Side-chain recognition in a minibinder for a Rhodococcus DUF6968 protein

The target is a DUF6968 domain-containing protein from Rhodococcus.

Target sequence: MDELPTFIADDIVMARTFDSPNGQVVLEVNTPRPFDAAAPEGDYCCTFRISGNMDAPYDGFGGGVDAVQALLLALAMAHEELRQTSPELTFLGETNLGLPVLNIKPDNAIEAVVSFPAP

Starting binder sequence: MRRRRRRFRLNSPQIWIVNLMRVLYKQEFRERIREGGDPEEAKEEVLREVLRNLKKDYSPEDIRAALDFLNEFNGVFEEEELDEIFDEVMSE

The two are predicted to dock like this:
């Protein structure tokens, strides 16, 4: 049975809190898992939720050929959503949220770049 | 309880189109809003542009499968509206 990816509130393997002028926003990420539990050799999804200082939670996902790709794309999709929803968000006082930033190449490959400032 | 046909068995190429579609849509939408565009007008215009881009490299069947999956997940467009936009772009 094929299902839409659904956020699992009791399966949070990682999270990050962001600051905005009026309150905090939280990203919560689920364990990557097959899109179809009956076909574990197929592609993976990694669901996430963005919530907090916002009207309603946003549920999203990343999809990939395995757990690693799905996770990386989920973090990158979370970045895209955070920028769209709240461009003023910061992480540790920086506008760089420390998440992968996506660039689509001419051959439809997806490049994801994350940067970490030196202490 | 209302039963719906929610059978989305996507293959790897179709899931990749889902990835591309989400990225392209969000980035283009953000760009149009940054340029002062109206959000309601941008919503439809951005979808058309994304579909035109994907049409260059992917079959209408694969694009439609990805589009249906994503719209069921996000619920941005009415199904009739989605049909109209898709059919217009693919027939161009």
């Amino acid at each position: 049975m094929d299902e839409l990816p659904t956020f699992i509130a009791d399966d949070i393997v990682m999270a990050r809190t962001f600051d905005s002028p009026n309150g905090q926003v939280v990203l919560e990420v689920n364990t990557p898992r097959p899109f179809d539990a009956a076909a574990p050799e197929g592609d993976y999804c990694c669901t996430f939720r963005i919530s907090g200082n916002m009207d309603a939670p946003y549920d999203g996902f990343g999809g990939g050929v395995d757990a690693v790709q799905a996770l990386l794309l989920a973090l990158a999709m979370a970045h895209e959503e955070l920028r769209q929803t709240s461009p003023e968000l910061t992480f540790l006082g920086e506008t760089n949220l420390g998440l992968p930033v996506l660039n689509i190449k001419p051959d439809n490959a997806i490049e994801a770049v994350v940067s970490f400032p030196a202490p | 309880m209302r039963r719906r046909r929610r059978r989305f068995r996507l293959n790897s190429p179709q899931i990749w189109i889902v990835n591309l579609m989400r990225v392209l849509y969000k980035q283009e939408f953000r760009e149009r809003i940054r340029e002062g565009g109206d959000p309601e007008e941008a919503k439809e215009e951005v979808l058309r542009e994304v579909l035109r881009n994907l049409k260059k490299d992917y079959s209408p069947e694969d694009i439609r499968a990805a589009l249906d999956f994503l719209n069921e997940f996000n619920g941005v467009f009415e199904e009739e509206e989605l049909d109209e936009i898709f059919d217009e772009v693919m027939s161009e």

All structures and outcomes here are computed rather than measured, so they are plausible predictions that remain untested.

1. The first round makes L20I and Q27H in the binder's first helix. L20 lies against target I104, N108 and I110, and Q27 hydrogen-bonds to target E80. The variant ranks lower than the starting design, which remains the running best. I20 reaches only target N108, and H27 finds no lasting partner. Isoleucine branches closer to the backbone and may fit this patch less well, but the missing bond to E80 could matter as much.

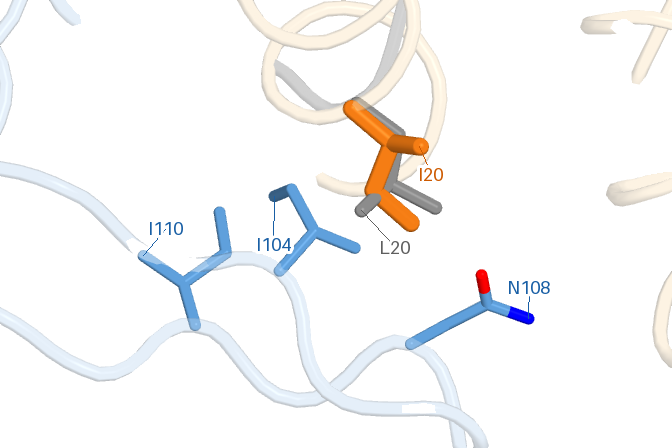
L20I beside target I104, N108 and I110, with the old side chain in gray, the new one in orange and target residues in blue. Only one of the repeated predictions is pictured each time, with dashes for its possible hydrogen bonds; the text follows the consensus of the predictions, so the two can differ.

2. R22G removes a first-helix side chain that touches target F61 and M77 and bonds to the F61 backbone, while E72A shortens a third-helix residue resting on target L4. Predicted binding is improved, and both substitutions are carried forward. G22 only grazes M77, A72 still meets L4, and binder Q27 and R30 gain contacts around target E80. Removing the bulky arginine may let the helix settle, or removing the glutamate may ease repulsion from the target's acidic N-terminus.

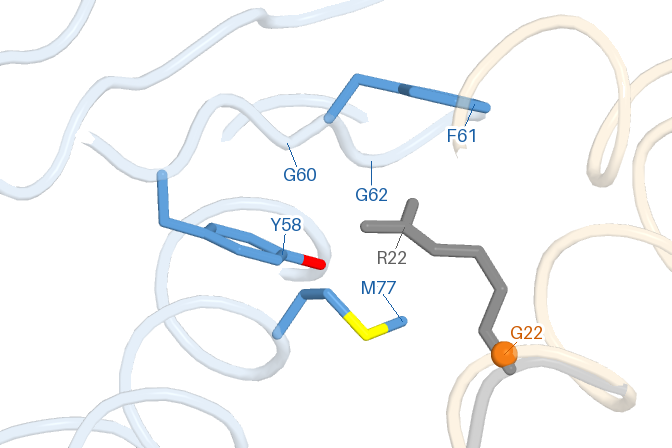
R22G with target Y58, G60, F61, G62 and M77.

3. Next come R5M, N19D and F73N. Binder R5, in the N-terminal loop, forms a salt bridge with target E3; N19, in the first helix, bonds to the backbone of target G63; and F73, in the third, covers target P5, D59, G60 and F61. The design ranks far lower. M5 loses the bridge, D19 keeps the backbone bond, and N73 touches only target L4. Binder W16 also loses its bond to the target N108 backbone. Both the missing aromatic ring and a new negative charge near an acidic target are plausible costs.

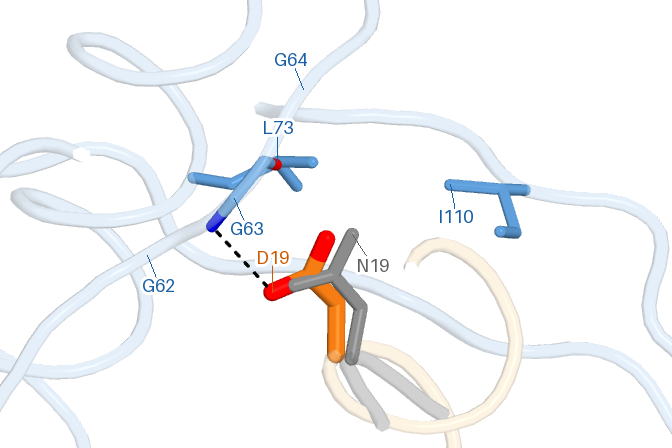
N19D with target G62, G63, G64, L73 and I110.

4. Q27G is paired with F73M. In the running best, Q27 bonds to target E80 and the backbone of target L102, while F73 covers the patch around target F61. Predicted binding is reduced. G27 makes neither bond, and M73 touches target L4, P5 and F61 but leaves D59 and G60. A flexible methionine probably covers this strand less well than a flat ring, though its effect cannot be separated from the glycine's.

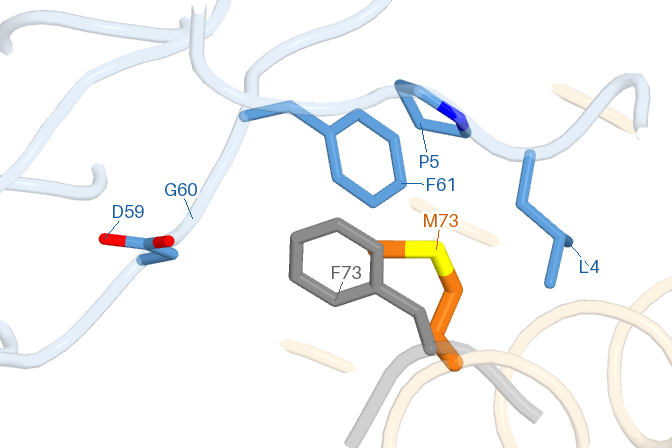
F73M with target L4, P5, D59, G60 and F61.

5. Y58F and F73W exchange one aromatic residue for another. Binder Y58, in the loop after the second helix, touches and hydrogen-bonds to target N108, and F73 sits on target P5 and D59 to F61. This pair ranks lower. Without the hydroxyl, F58 only brushes N108. W73 keeps the phenylalanine's partners and adds target L4 and a bond to the D59 backbone. Either the loss at N108 outweighs these gains, or the larger ring has a cost that the contacts do not reveal.

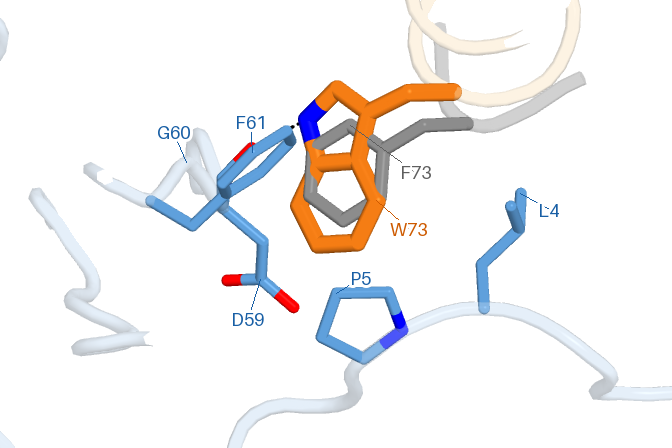
F73W with target L4, P5, D59, G60 and F61.

6. This round combines F8W, Q27R and N53Q. Binder F8, in the N-terminal loop, touches target L4 and shares a backbone hydrogen bond with target D2. Q27 bonds to target E80 and L102, and N53, in the second helix, has no regular partner. The design ranks higher and becomes the running best. R27 forms a salt bridge with E80 while keeping the L102 backbone bond, W8 stays on L4, and Q53 remains unengaged. Binder R7 also gains a salt bridge with target D36. Better charge pairing is a reasonable explanation, although no substitution is tested alone.

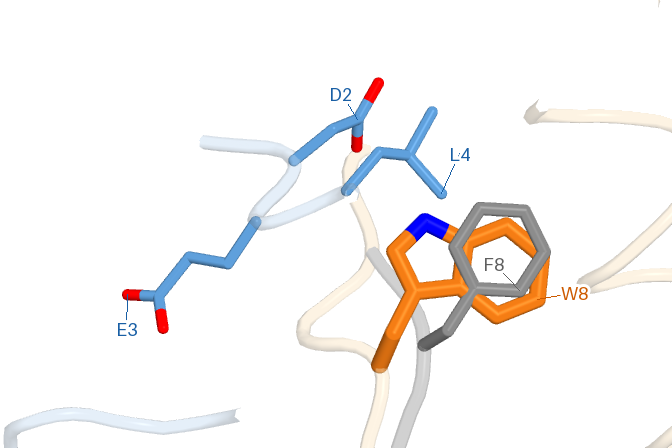
F8W with target D2, E3 and L4.

7. R5Q and R6N alter the N-terminal loop, and F73T the third helix. Binder R5 now has no stable contact, R6 skims target D2, and F73 spans target P5 and D59 to F61. Predicted binding is sharply reduced. T73 retains only P5 and F61. N6 hydrogen-bonds to target D36, but binder R7 loses its bridge to that residue. Threonine is probably too small to replace the ring, and the loop's lower positive charge may add to the loss.

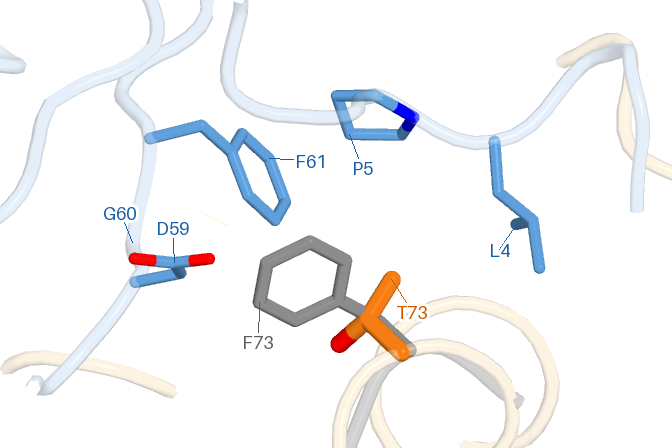
F73T with target L4, P5, D59, G60 and F61.

8. The substitutions are R5N, at an unengaged loop position, and R27K, where arginine pairs with target E80 and bonds to the target L102 backbone. The variant ranks lower. K27 preserves both interactions, so the local contacts do not explain the result. Elsewhere, binder R7, W16 and N19 lose contact with target D36, L73 and M77, respectively, which suggests a small adjustment across the interface.

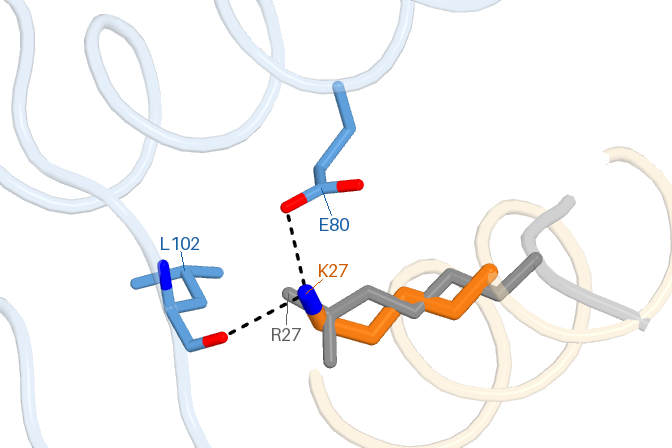
R27K with target E80 and L102.

9. I15L, Y58H and F69V are made together. Binder I15, in the first helix, sits against target F35, D43 and G63; Y58 leans on target N108; and F69, in the third helix, contacts target L4, P5, F35 and F61. The result ranks far below the running best. L15 keeps its predecessor's partners and adds target G64, but H58 hardly reaches N108, and V69 only grazes L4 and F61. Removing a large ring from that hydrophobic cluster seems the likeliest cause, though the other changes may contribute.

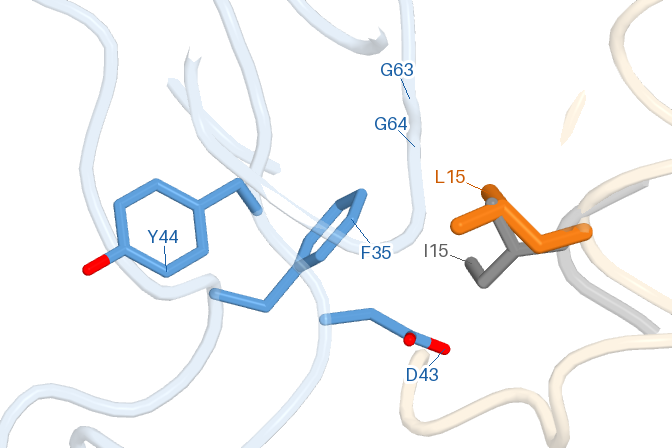
I15L with target F35, D43, Y44, G63 and G64.

10. The next set is R6Y, I15Y and L20M. Binder R6 lightly touches target D2, I15 fits against target F35, D43 and G63, and L20 against target I104, N108 and I110. Predicted binding is greatly reduced. The variant cannot be placed reliably on the target, so its contacts are unknown. Tyrosine may be too bulky for a position so close to the target's strand, but this is conjecture.

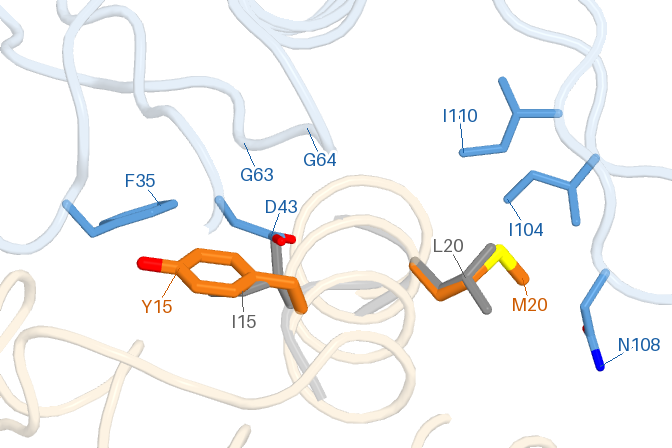
I15Y and L20M, overlaid on the earlier design's pose, with target F35, D43, G63, G64, I104, N108 and I110.

11. Y58M, L70N and A72R follow. Binder Y58 rests on target N108, while in the third helix L70 brushes target F61 and A72 meets target L4. The design ranks much lower, and the binder shifts on the target. Neither M58 nor N70 holds a contact, and R72 only skims target M1. Binder W8 leaves L4, and W16 loses its bond to the N108 backbone. Polar and charged groups may unsettle the third helix's hydrophobic packing, compounding the loss at position 58.

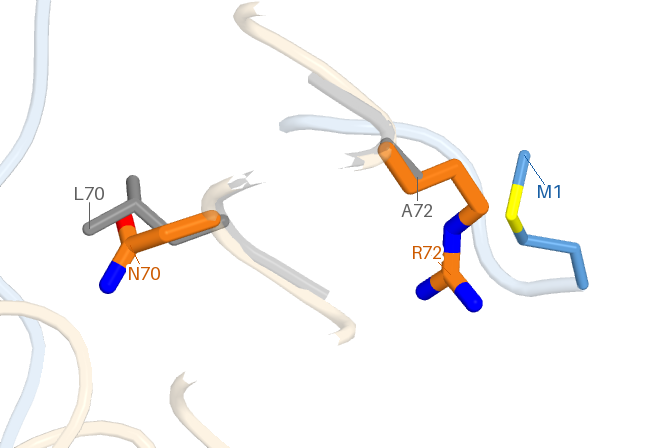
A72R and L70N with target M1, the old binder overlaid on the new pose.

12. This round makes R3N, S12L and L24M. Binder R3, in the N-terminal loop, has no steady partner; in the first helix, S12 hydrogen-bonds to target D43 and L24 touches target I104. A large reduction in predicted binding follows. M24 still meets I104, whereas L12 trades the D43 bond for contact with target V65. Placing a nonpolar group beside a carboxylate that has lost its partner is a likely penalty. The bridge from binder R7 to target D36 also disappears.

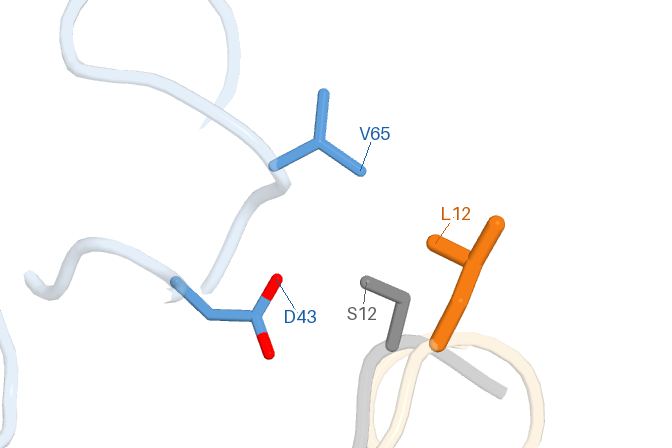
S12L with target D43 and V65.

13. L20Q and Y58Q put glutamine at two binder positions that touch target N108, with L20 also contacting target I104 and I110. The pair ranks far lower, and no dependable bound arrangement emerges. A polar amide would be a poor match for those isoleucines. Since the isoleucine and methionine variants at position 20 also rank lower, leucine's shape may matter too, although each comes with other substitutions.

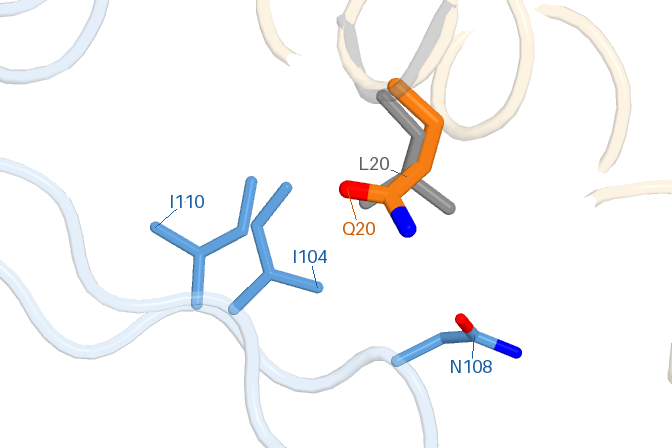
L20Q, overlaid on the earlier design's pose, with target I104, N108 and I110.

14. R5Y, R30L and F73I are tried together. Binder R5 is unengaged, R30 in the first helix lies against target Q84, and F73 covers target P5 and D59 to F61. Predicted binding is strongly reduced, and the binder's placement is too uncertain to assign contacts. Branched isoleucine may be unable to lie along the strand as a ring does, and removing the arginines may weaken attraction to the acidic target.

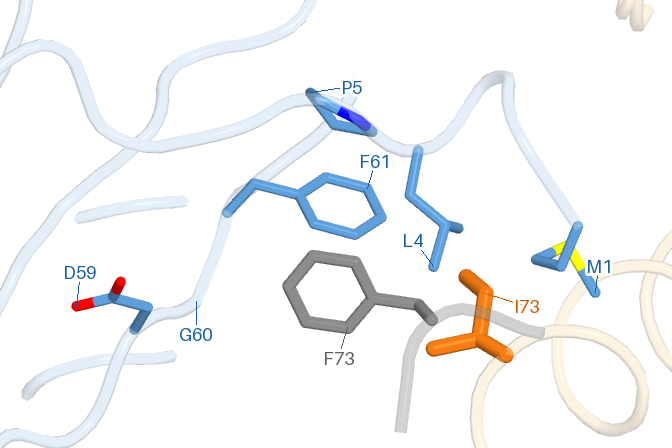
F73I with target M1, L4, P5, D59, G60 and F61.

15. S12H, I15V and G22Q all fall in the first helix. Binder S12 bonds to target D43, I15 touches target F35, D43 and G63, and G22 has no persistent contact. The design ranks higher, and all three substitutions enter the running best. H12 keeps the D43 bond while also reaching target V65, and the smaller V15 retains the isoleucine's partners. Q22 bonds to the target F61 backbone and touches target M77, recovering interactions of the original arginine without its charge and with less bulk. The gain plausibly comes from positions 12 and 22, but the shares are unknown.

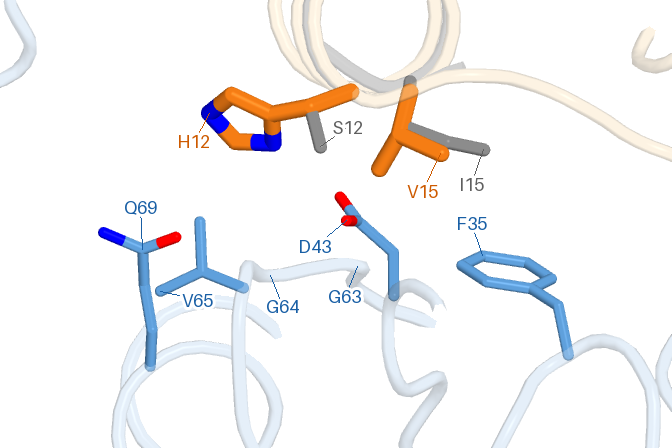
I15V and S12H with target F35, D43, G63, G64, V65 and Q69.

16. W8F, R30H and F73P change binder residues that rest, respectively, on target L4, target Q84 and the patch around target F61. The variant ranks lower. H30 keeps Q84, but F8 loses L4, and P73 leaves the patch, making only glancing contact with target D2 and E3. Reduced aromatic packing probably contributes, and proline may also distort the third helix. The contacts do not explain why the drop is smaller than in the round containing F73T.

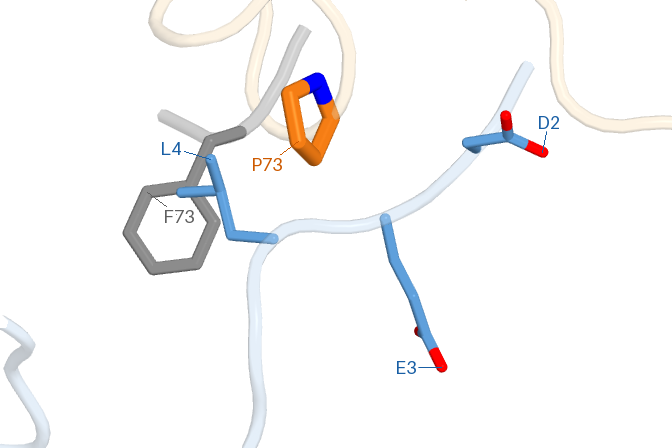
F73P with target D2, E3 and L4, the old binder overlaid on the new pose.

The best design overall comes from round 15. It carries F8W, S12H, I15V, R22Q, Q27R, N53Q and E72A relative to the start, ranks far higher than the starting design, and has a confidently predicted interface.

Final binder sequence: MRRRRRRWRLNHPQVWIVNLMQVLYKREFRERIREGGDPEEAKEEVLREVLRQLKKDYSPEDIRAALDFLNAFNGVFEEEELDEIFDEVMSE

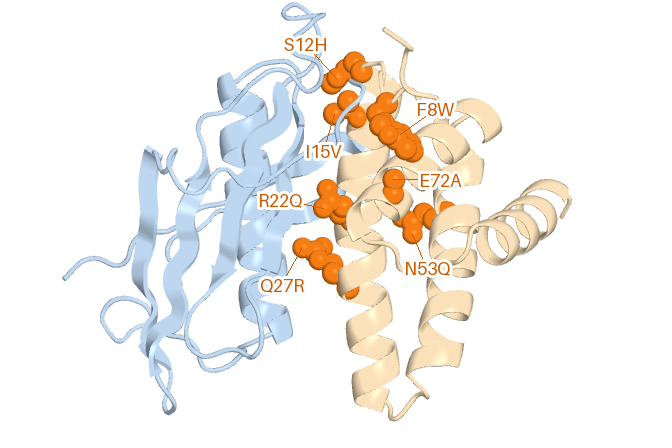
The whole final complex, with the target in pale blue, the binder in pale orange and side chains that differ from the start as orange spheres.

The predictions favor a binder whose first helix carries most of the interface, though every round changes several residues and the preferences at single positions are therefore inferred. On its nonpolar side, a compact V15 meets target F35 and G63, W16 lies on target L73 and I110, and L20, V23 and L24 gather around target I104. Its polar residues supply hydrogen bonds: H12 to target D43, and the neutral amides N19 and Q22 to the backbone of target G63 and F61. Positive side chains suit the acidic surroundings, with binder R9, K26 and R27 pairing with target D36, E81 and E80.

Beyond that helix, the predictions favor phenylalanine at binder positions 69 and 73 over target P5 and F61, W8 and a small A72 beside target L4, and binder Y58 against target N108. Every design that replaces binder L20, Y58 or F73 ranks lower, even when the exchange is conservative. The other changes to avoid, as far as the predictions show, are a bulky ring at binder position 15, a small side chain at 69, polar or charged replacements at 70 and 72, and residues at 12 or 27 that give up the bonds to target D43 and E80.